User: The target is a putative bacterial Fis-like DNA-binding protein: MNKKMVMAEDLETITLKQVVKDTLRNYFSNIGSEQPVDFYSILLEEIERPLLEVLINHTHYNQVKMANILGISRGTLRKKLKQYGMLD
The starting design is a 94-residue minibinder: DDEEEKKKKREKLVKKIKKDIEEYDKELKKELKEVKKDPNYKYKKTRIKQKYFVRFLLLMIVLLLQFVPANDPKKYFEMAELLNEKIKYILSLD

The predicted pose of the binder on its target:
Amino acid sequence: MNKKMVMAEDLETITLKQVVKDTLRNYFSNIGSEQPVDFYSILLEEIERPLLEVLINHTHYNQVKMANILGISRGTLRKKLKQYGMLD
Amino acid sequence: DDEEEKKKKREKLVKKIKKDIEEYDKELKKELKEVKKDPNYKYKKTRIKQKYFVRFLLLMIVLLLQFVPANDPKKYFEMAELLNEKIKYILSLD
Repeated sequence: MNKKMVMAEDLETITLKQVVKDTLRNYFSNIGSEQPVDFYSILLEEIERPLLEVLINHTHYNQVKMANILGISRGTLRKKLKQYGMLD
Repeated sequence: DDEEEKKKKREKLVKKIKKDIEEYDKELKKELKEVKKDPNYKYKKTRIKQKYFVRFLLLMIVLLLQFVPANDPKKYFEMAELLNEKIKYILSLD
């Protein structure tokens, strides 16, 4: 079991999909009897919060443009902004 | 010229990621301590562990996006090992 340097051909087989799957598999396989709670919401918030912060600056606070870029309704966007404390 | 600039950008990113890892580790320990007194400790502890697992996973993704296409496996695995140690710590929490 060698955890040191990995050869270049190992890099050719490393994909984002594989790394994400292996990391998640390792995590869920090793939590024992602990039950995950709200995992989807937690994952989503960690991605959505920085995404929305960037889009606010990118669109100059234009919620219509933000909703269009995200492919969601303006109402859905406002709900997310309120949830994350980014409305007002 | 261009290679030197790209190397400096990657070194800056490594320092930033190391700083983020340290900050997250500190925040994790602080949040766990704060909820230890809470009647709903088990539920809140699980949520905190999941939040920081997700954060370390996202940093690993950032490393992949920056270093694997650049064909720099040594730097990727050095940083990935650090992130895996933090995930291992999370998994060891009671």
How does it sit?

Expert: Binder helix 2 lays F53, V54, L57 and I61 along a largely hydrophobic target surface that includes L16, V20, L24 and F39. The binder's R47, K49 and R55 form salt bridges with target D38, E34 and E46, while helix 3 reaches target L11, Y27 and N30. All structures and outcomes here are model predictions, so experiments could show something different.

User: Binder Y43 hydrogen-bonds to target D38, Q50 touches target P36, F39 and I42 and bonds to V37's backbone, and L91 meets target Y27 and N30. What happens to binding with Y43G, Q50W and L91W?

Expert: It probably deteriorates. The mutant has no reliable pose, though lost hydrogen bonds and added bulk are plausible causes.

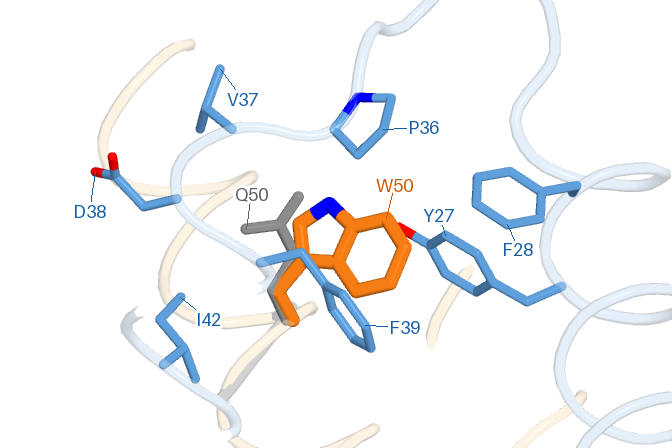
Q50W near target P36, V37 and F39, with the old side chain gray, the new one orange and the target blue. Only one of the repeated predictions is pictured each time, with dashes for its possible hydrogen bonds; some don't hold up in repeat predictions, and the text doesn't count them.

User: Is binding preserved, improved or reduced by N84D and L91A? N84 has no steady contact, and L91 rests on target Y27 and N30.

Expert: Greatly improved, in the prediction, making this the running best. A91 keeps both contacts, D84 makes a backbone hydrogen bond with target N26, and binder Q50 and I87 gain target Y27. Less bulk may let the helix settle closer, but either edit could be responsible.

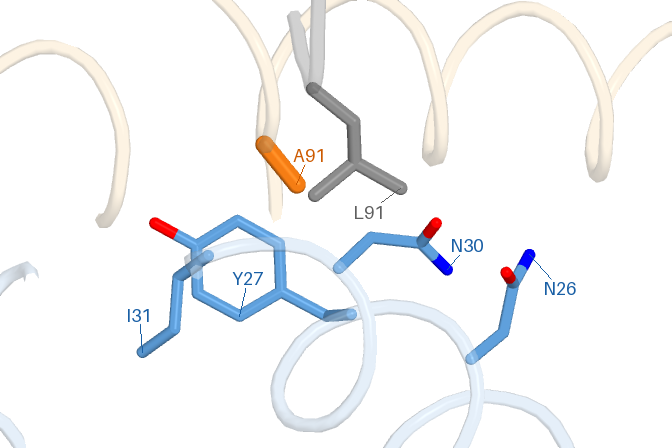
L91A beside target Y27 and N30.

User: Would Q50W with N71Y hurt the grip? Q50 lies among target Y27, P36, F39 and I42, while N71 only grazes target L11.

Expert: Yes, predicted binding weakens sharply, and no trustworthy pose emerges. Both mutants carrying W50 lose their pose, suggesting that tryptophan overfills this site.

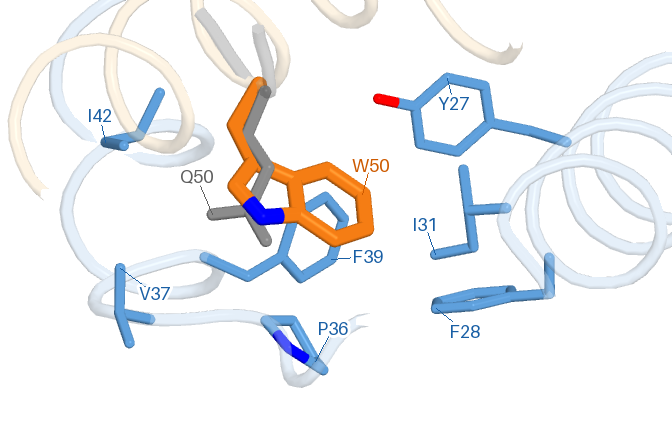
Q50W among target Y27, P36 and F39.

User: Is R47L with F77Y and E81Y an upgrade over the running best? R47 pairs with target D38, F77 touches target M7 and I14, and E81 has no stable partner.

Expert: No, it's a predicted downgrade. L47 touches target V37, Y77 meets L11 and I14, and Y81 reaches K3. These gains may not repay leaving target D38 without its salt bridge.

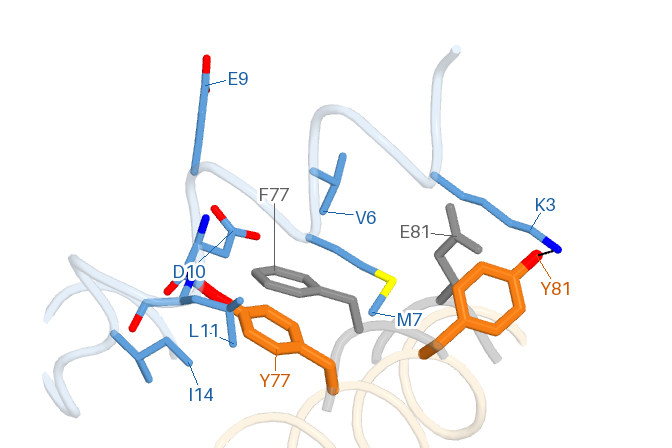
F77Y and E81Y near target K3, L11 and I14.

User: How is binding affected by Q50V, F67Y and I87E? Q50 bonds to target V37's backbone, F67 has no steady contact, and I87 sits against target N26 and Y27.

Expert: Very negatively, the model predicts. V50 loses the hydrogen bond and target Y27, E87 scarcely reaches that ring, and Y67 finds no partner. Uncovering Y27 from two sides is probably costly.

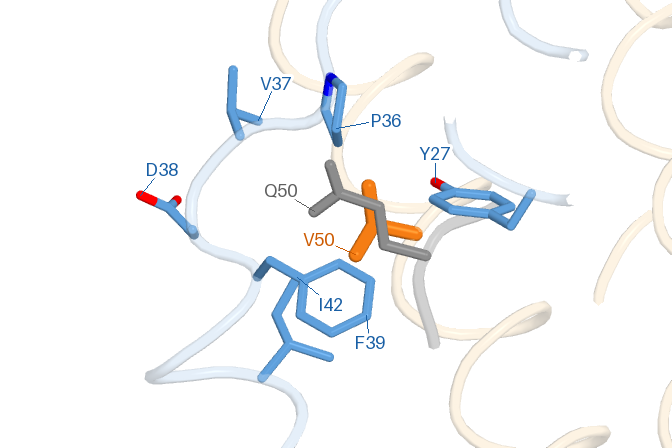
Q50V near target Y27, V37 and F39.

User: R47 pairs with target D38, and L64 covers target I14, L16 and V19. What happens with R47D and L64I?

Expert: Binding probably deteriorates badly, and the pose becomes uncertain. Aspartate facing target D38 would turn attraction into repulsion, though I64 may contribute.

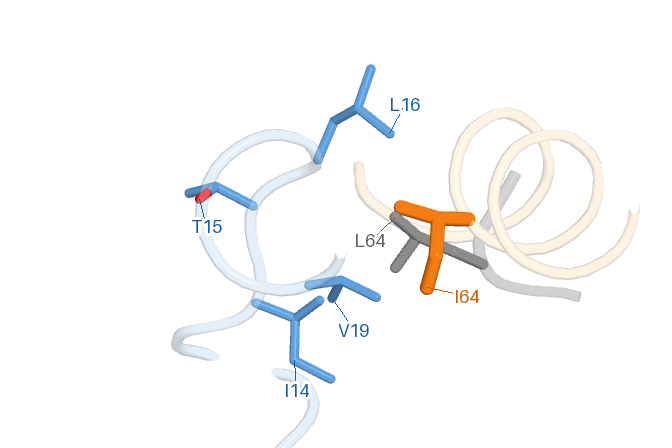
L64I by target I14, L16 and V19.

User: Q50 touches target Y27 and bonds to V37, V68 contacts target L11, and D72 brushes it. Do Q50E, V68Y and D72M preserve, improve or reduce binding?

Expert: The prediction is reduced binding. E50 keeps the backbone bond but loses target Y27, Y68 shifts to target L16, and M72 remains marginal. A partly buried charge at 50 may be unwelcome.

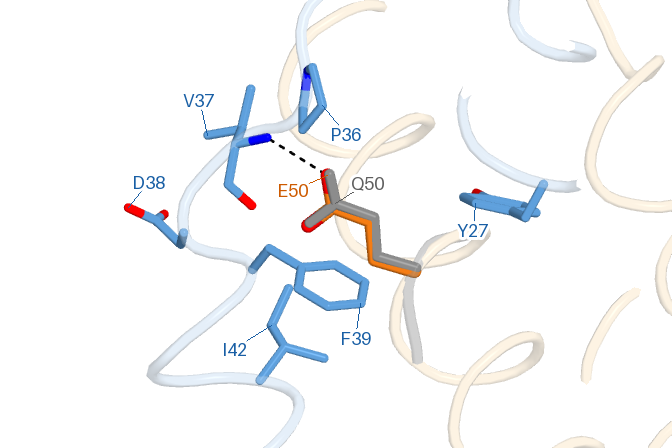
Q50E near target Y27 and V37.

User: Would V68I and A91K hurt? V68 touches target L11, and A91 faces target Y27 and N30.

Expert: Yes, binding is expected to weaken severely, with no dependable pose. Long, charged lysine seems the likelier problem where alanine fits, but it isn't tested alone.

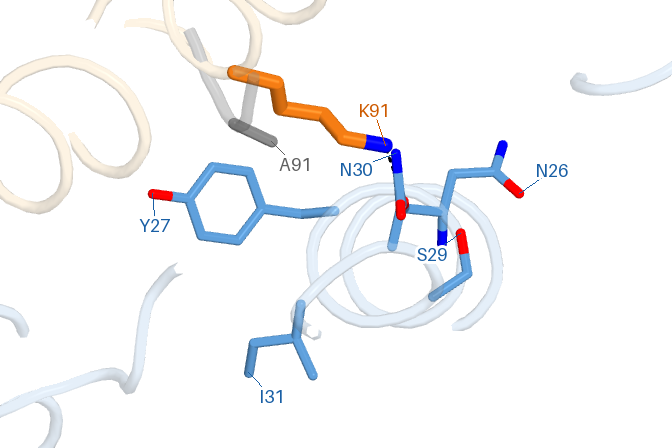
A91K beside target Y27 and N30.

User: Are T46V and S92T an upgrade? T46 hydrogen-bonds to target E34 and touches V37, while S92 skims target N30.

Expert: Yes, a predicted upgrade, and both carry forward. V46 gives up the bond but touches target E34, P36 and V37, while T92 stays peripheral. This stretch of target loop may prefer nonpolar packing to a hydroxyl.

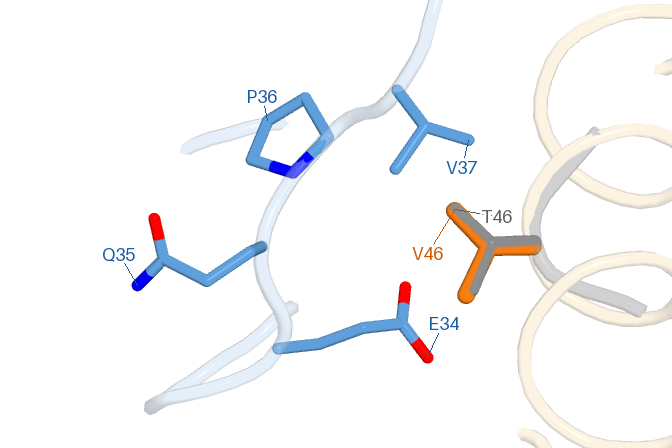
T46V against target E34, P36 and V37.

User: How is binding affected by R47Q, V62K and L64Y? R47 pairs with target D38, V62 has no regular partner, and L64 covers target I14, L16 and V19.

Expert: Positively, by prediction, giving a new running best. Y64 keeps those contacts, adds target T15 and hydrogen-bonds to the backbone of I14 and L16. Q47 retains a hydrogen bond to target D38, and K62 makes no steady contact. Tyrosine's combination of ring packing and polar anchoring is the likeliest gain.

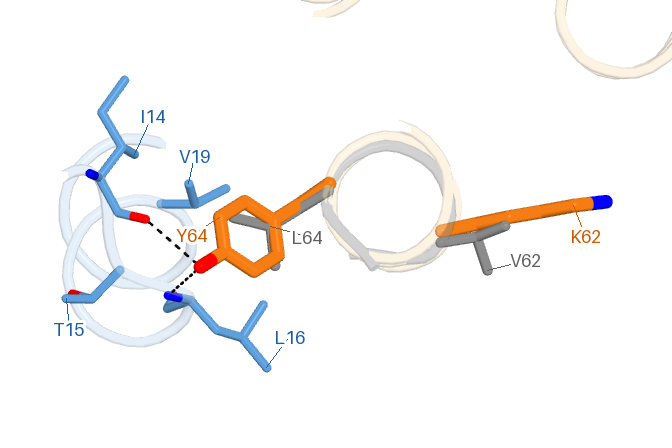
L64Y and V62K, with target I14, T15, L16 and V19.

User: L57 rests on target T23, and I87 on target N26 and Y27. What happens with L57V and I87L?

Expert: Binding probably deteriorates a great deal. Both new residues only graze target T23, and binder Q50 loses target Y27. Valine may be too short, and leucine's different branching may not suit the ring.

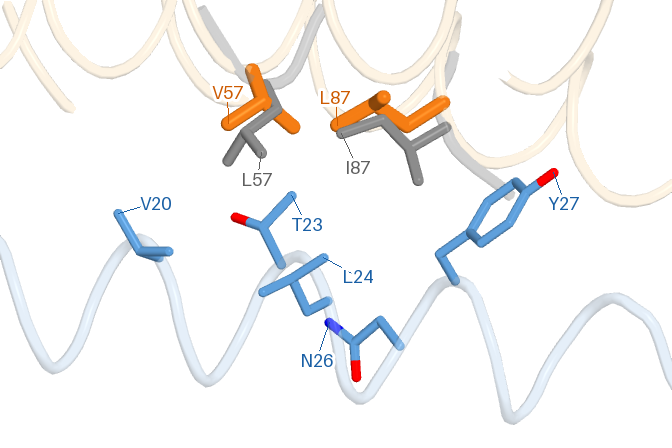
I87L and L57V near target T23, N26 and Y27.

User: Is binding preserved, improved or reduced by M60V and I87Y? M60 touches target V19, and I87 target N26 and Y27.

Expert: Much reduced, as modelled. V60 hardly reaches target V19, and Y87 moves to T23. Again, replacing I87 coincides with lost packing on target Y27, suggesting that isoleucine's shape matters.

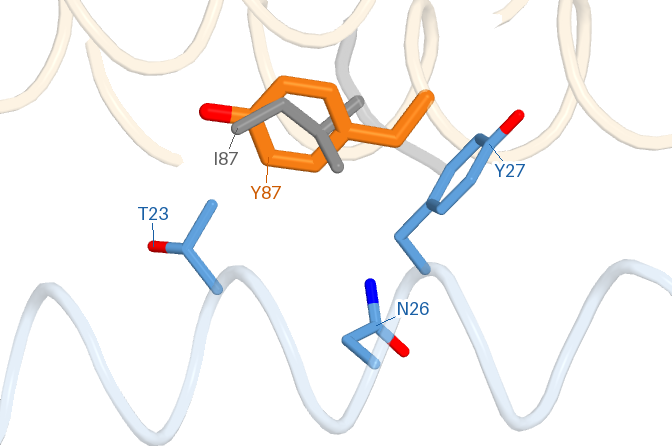
I87Y near target T23, N26 and Y27.

User: Would V46N and Q50V hurt? V46 lies on target E34, P36 and V37, and Q50 touches target Y27 and bonds to V37.

Expert: Yes, they should weaken binding. N46 bonds to target E34 but loses P36, and V50 loses both Y27 and the backbone bond. The new polar contact apparently cannot compensate.

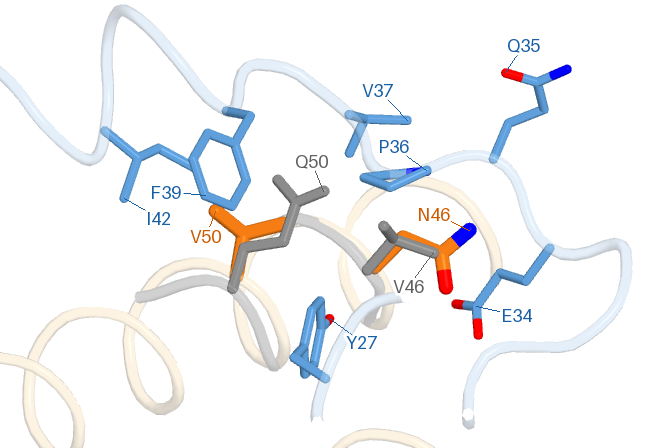
Q50V and V46N near target Y27, E34, P36 and V37.

User: Are K45Y and K49H an upgrade? K45 has no stable contact, while K49 pairs with target E34.

Expert: No, a large predicted downgrade. Y45 finds no partner, H49 only brushes target Y27, and binder V46 loses target E34 and P36. The lost salt bridge may have been holding that loop in place.

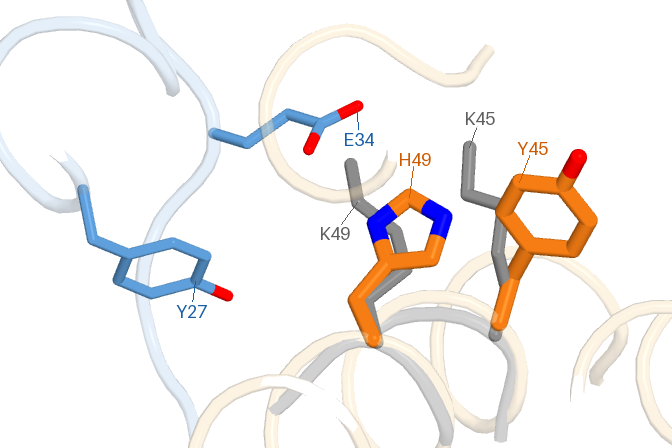
K49H and K45Y, with target Y27 and E34.

User: How is binding affected by R55K, L57W and K88E? R55 pairs with target E46, L57 touches target T23, and K88 target N30.

Expert: Negatively, the model suggests. K55 keeps the salt bridge, W57 spreads over target V20, T23, L24 and L43 and bonds to V20's backbone, and E88 nearly loses N30. The richer contacts don't explain the decline.

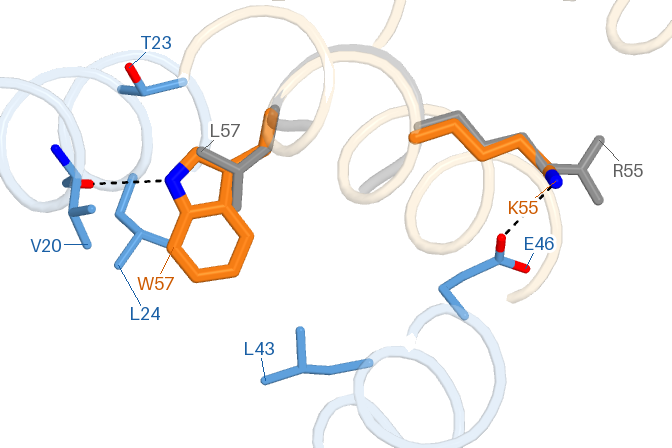
L57W and R55K near target V20, L24 and E46.

User: Y43 bonds to target D38, I61 covers target L16 and V20, and A91 faces target Y27 and N30. What happens with Y43P, I61Y and A91V?

Expert: Binding probably deteriorates steeply. P43 loses the bond, Y61 loses target V20, and V91 adds I31 while binder D84 and I87 lose target N26. Proline may distort helix 2, and valine may prop helix 3 away.

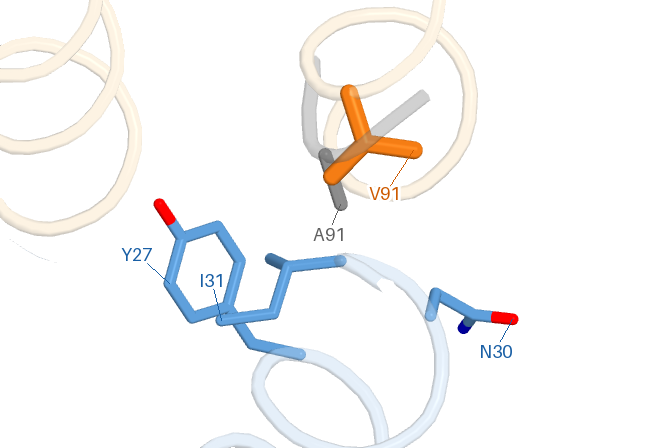
A91V beside target Y27, N30 and I31.

User: Do Q47R and P73L preserve, improve or reduce binding? Q47 hydrogen-bonds to target D38, and P73 touches target L11.

Expert: They improve predicted binding and join the running best. R47 restores the salt bridge with target D38, and L73 keeps the L11 contact. Charge pairing is a plausible reason, although leucine may also help.

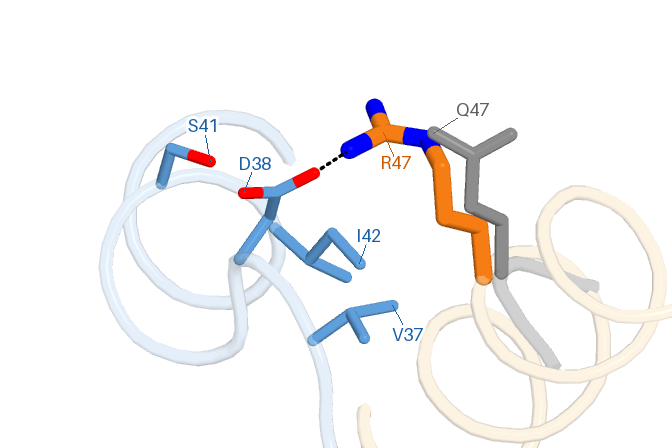
Q47R near target D38 and I42.

User: Would F77L, K88Q and A91I hurt? F77 covers target V6, L11 and I14, K88 touches target N30, and A91 target Y27 and N30.

Expert: Yes, weaker binding is predicted. L77 and Q88 make no steady contact, and I91 adds target I31 while binder D84 loses its bond to target N26. Leucine probably lacks the ring's reach, and bulk at 91 again looks unhelpful.

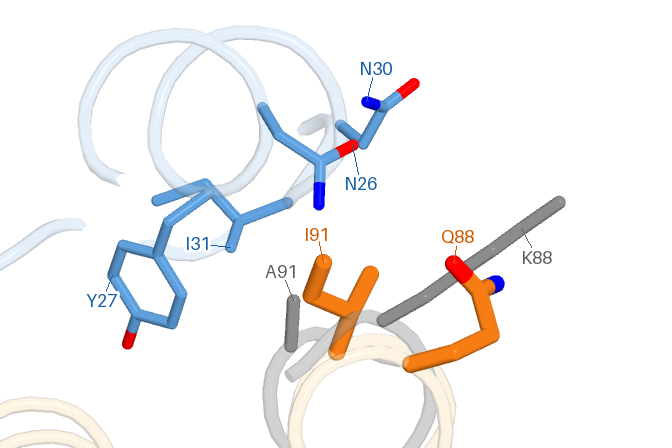
A91I and K88Q near target N26, Y27, N30 and I31.

User: Which design is best overall, and what does this target want?

Expert: The best carries T46V, V62K, L64Y, P73L, N84D, L91A and S92T, with a confident modelled interface and far better predicted binding than the start: DDEEEKKKKREKLVKKIKKDIEEYDKELKKELKEVKKDPNYKYKKVRIKQKYFVRFLLLMIKLYLQFVPANDLKKYFEMAELLDEKIKYIATLD

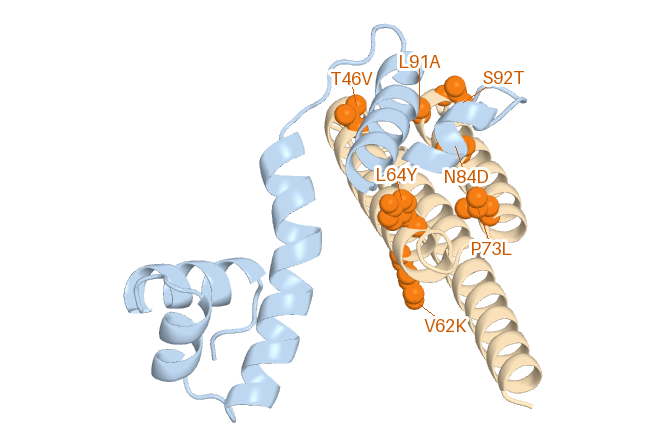
The final complex, with the target pale blue, the binder pale orange and side chains that differ from the start as orange spheres.

Because the edits come in groups, individual preferences are inferences. The predictions favor a hydrophobic core of binder F53, V54, L57, M60 and I61, bordered by positive R47, K49 and R55 facing target D38, E34 and E46. They favor valine at 46 and side chains that both pack and bond to target backbone, namely Q50 and Y64. On helix 3, they favor F77 over target L11 and I14, D84 by target N26, and I87 and small A91 against target Y27.

They disfavor bulk at 50 or 91, acid at 47, shorter side chains in the core, and changes that pull Q50 or I87 off target Y27.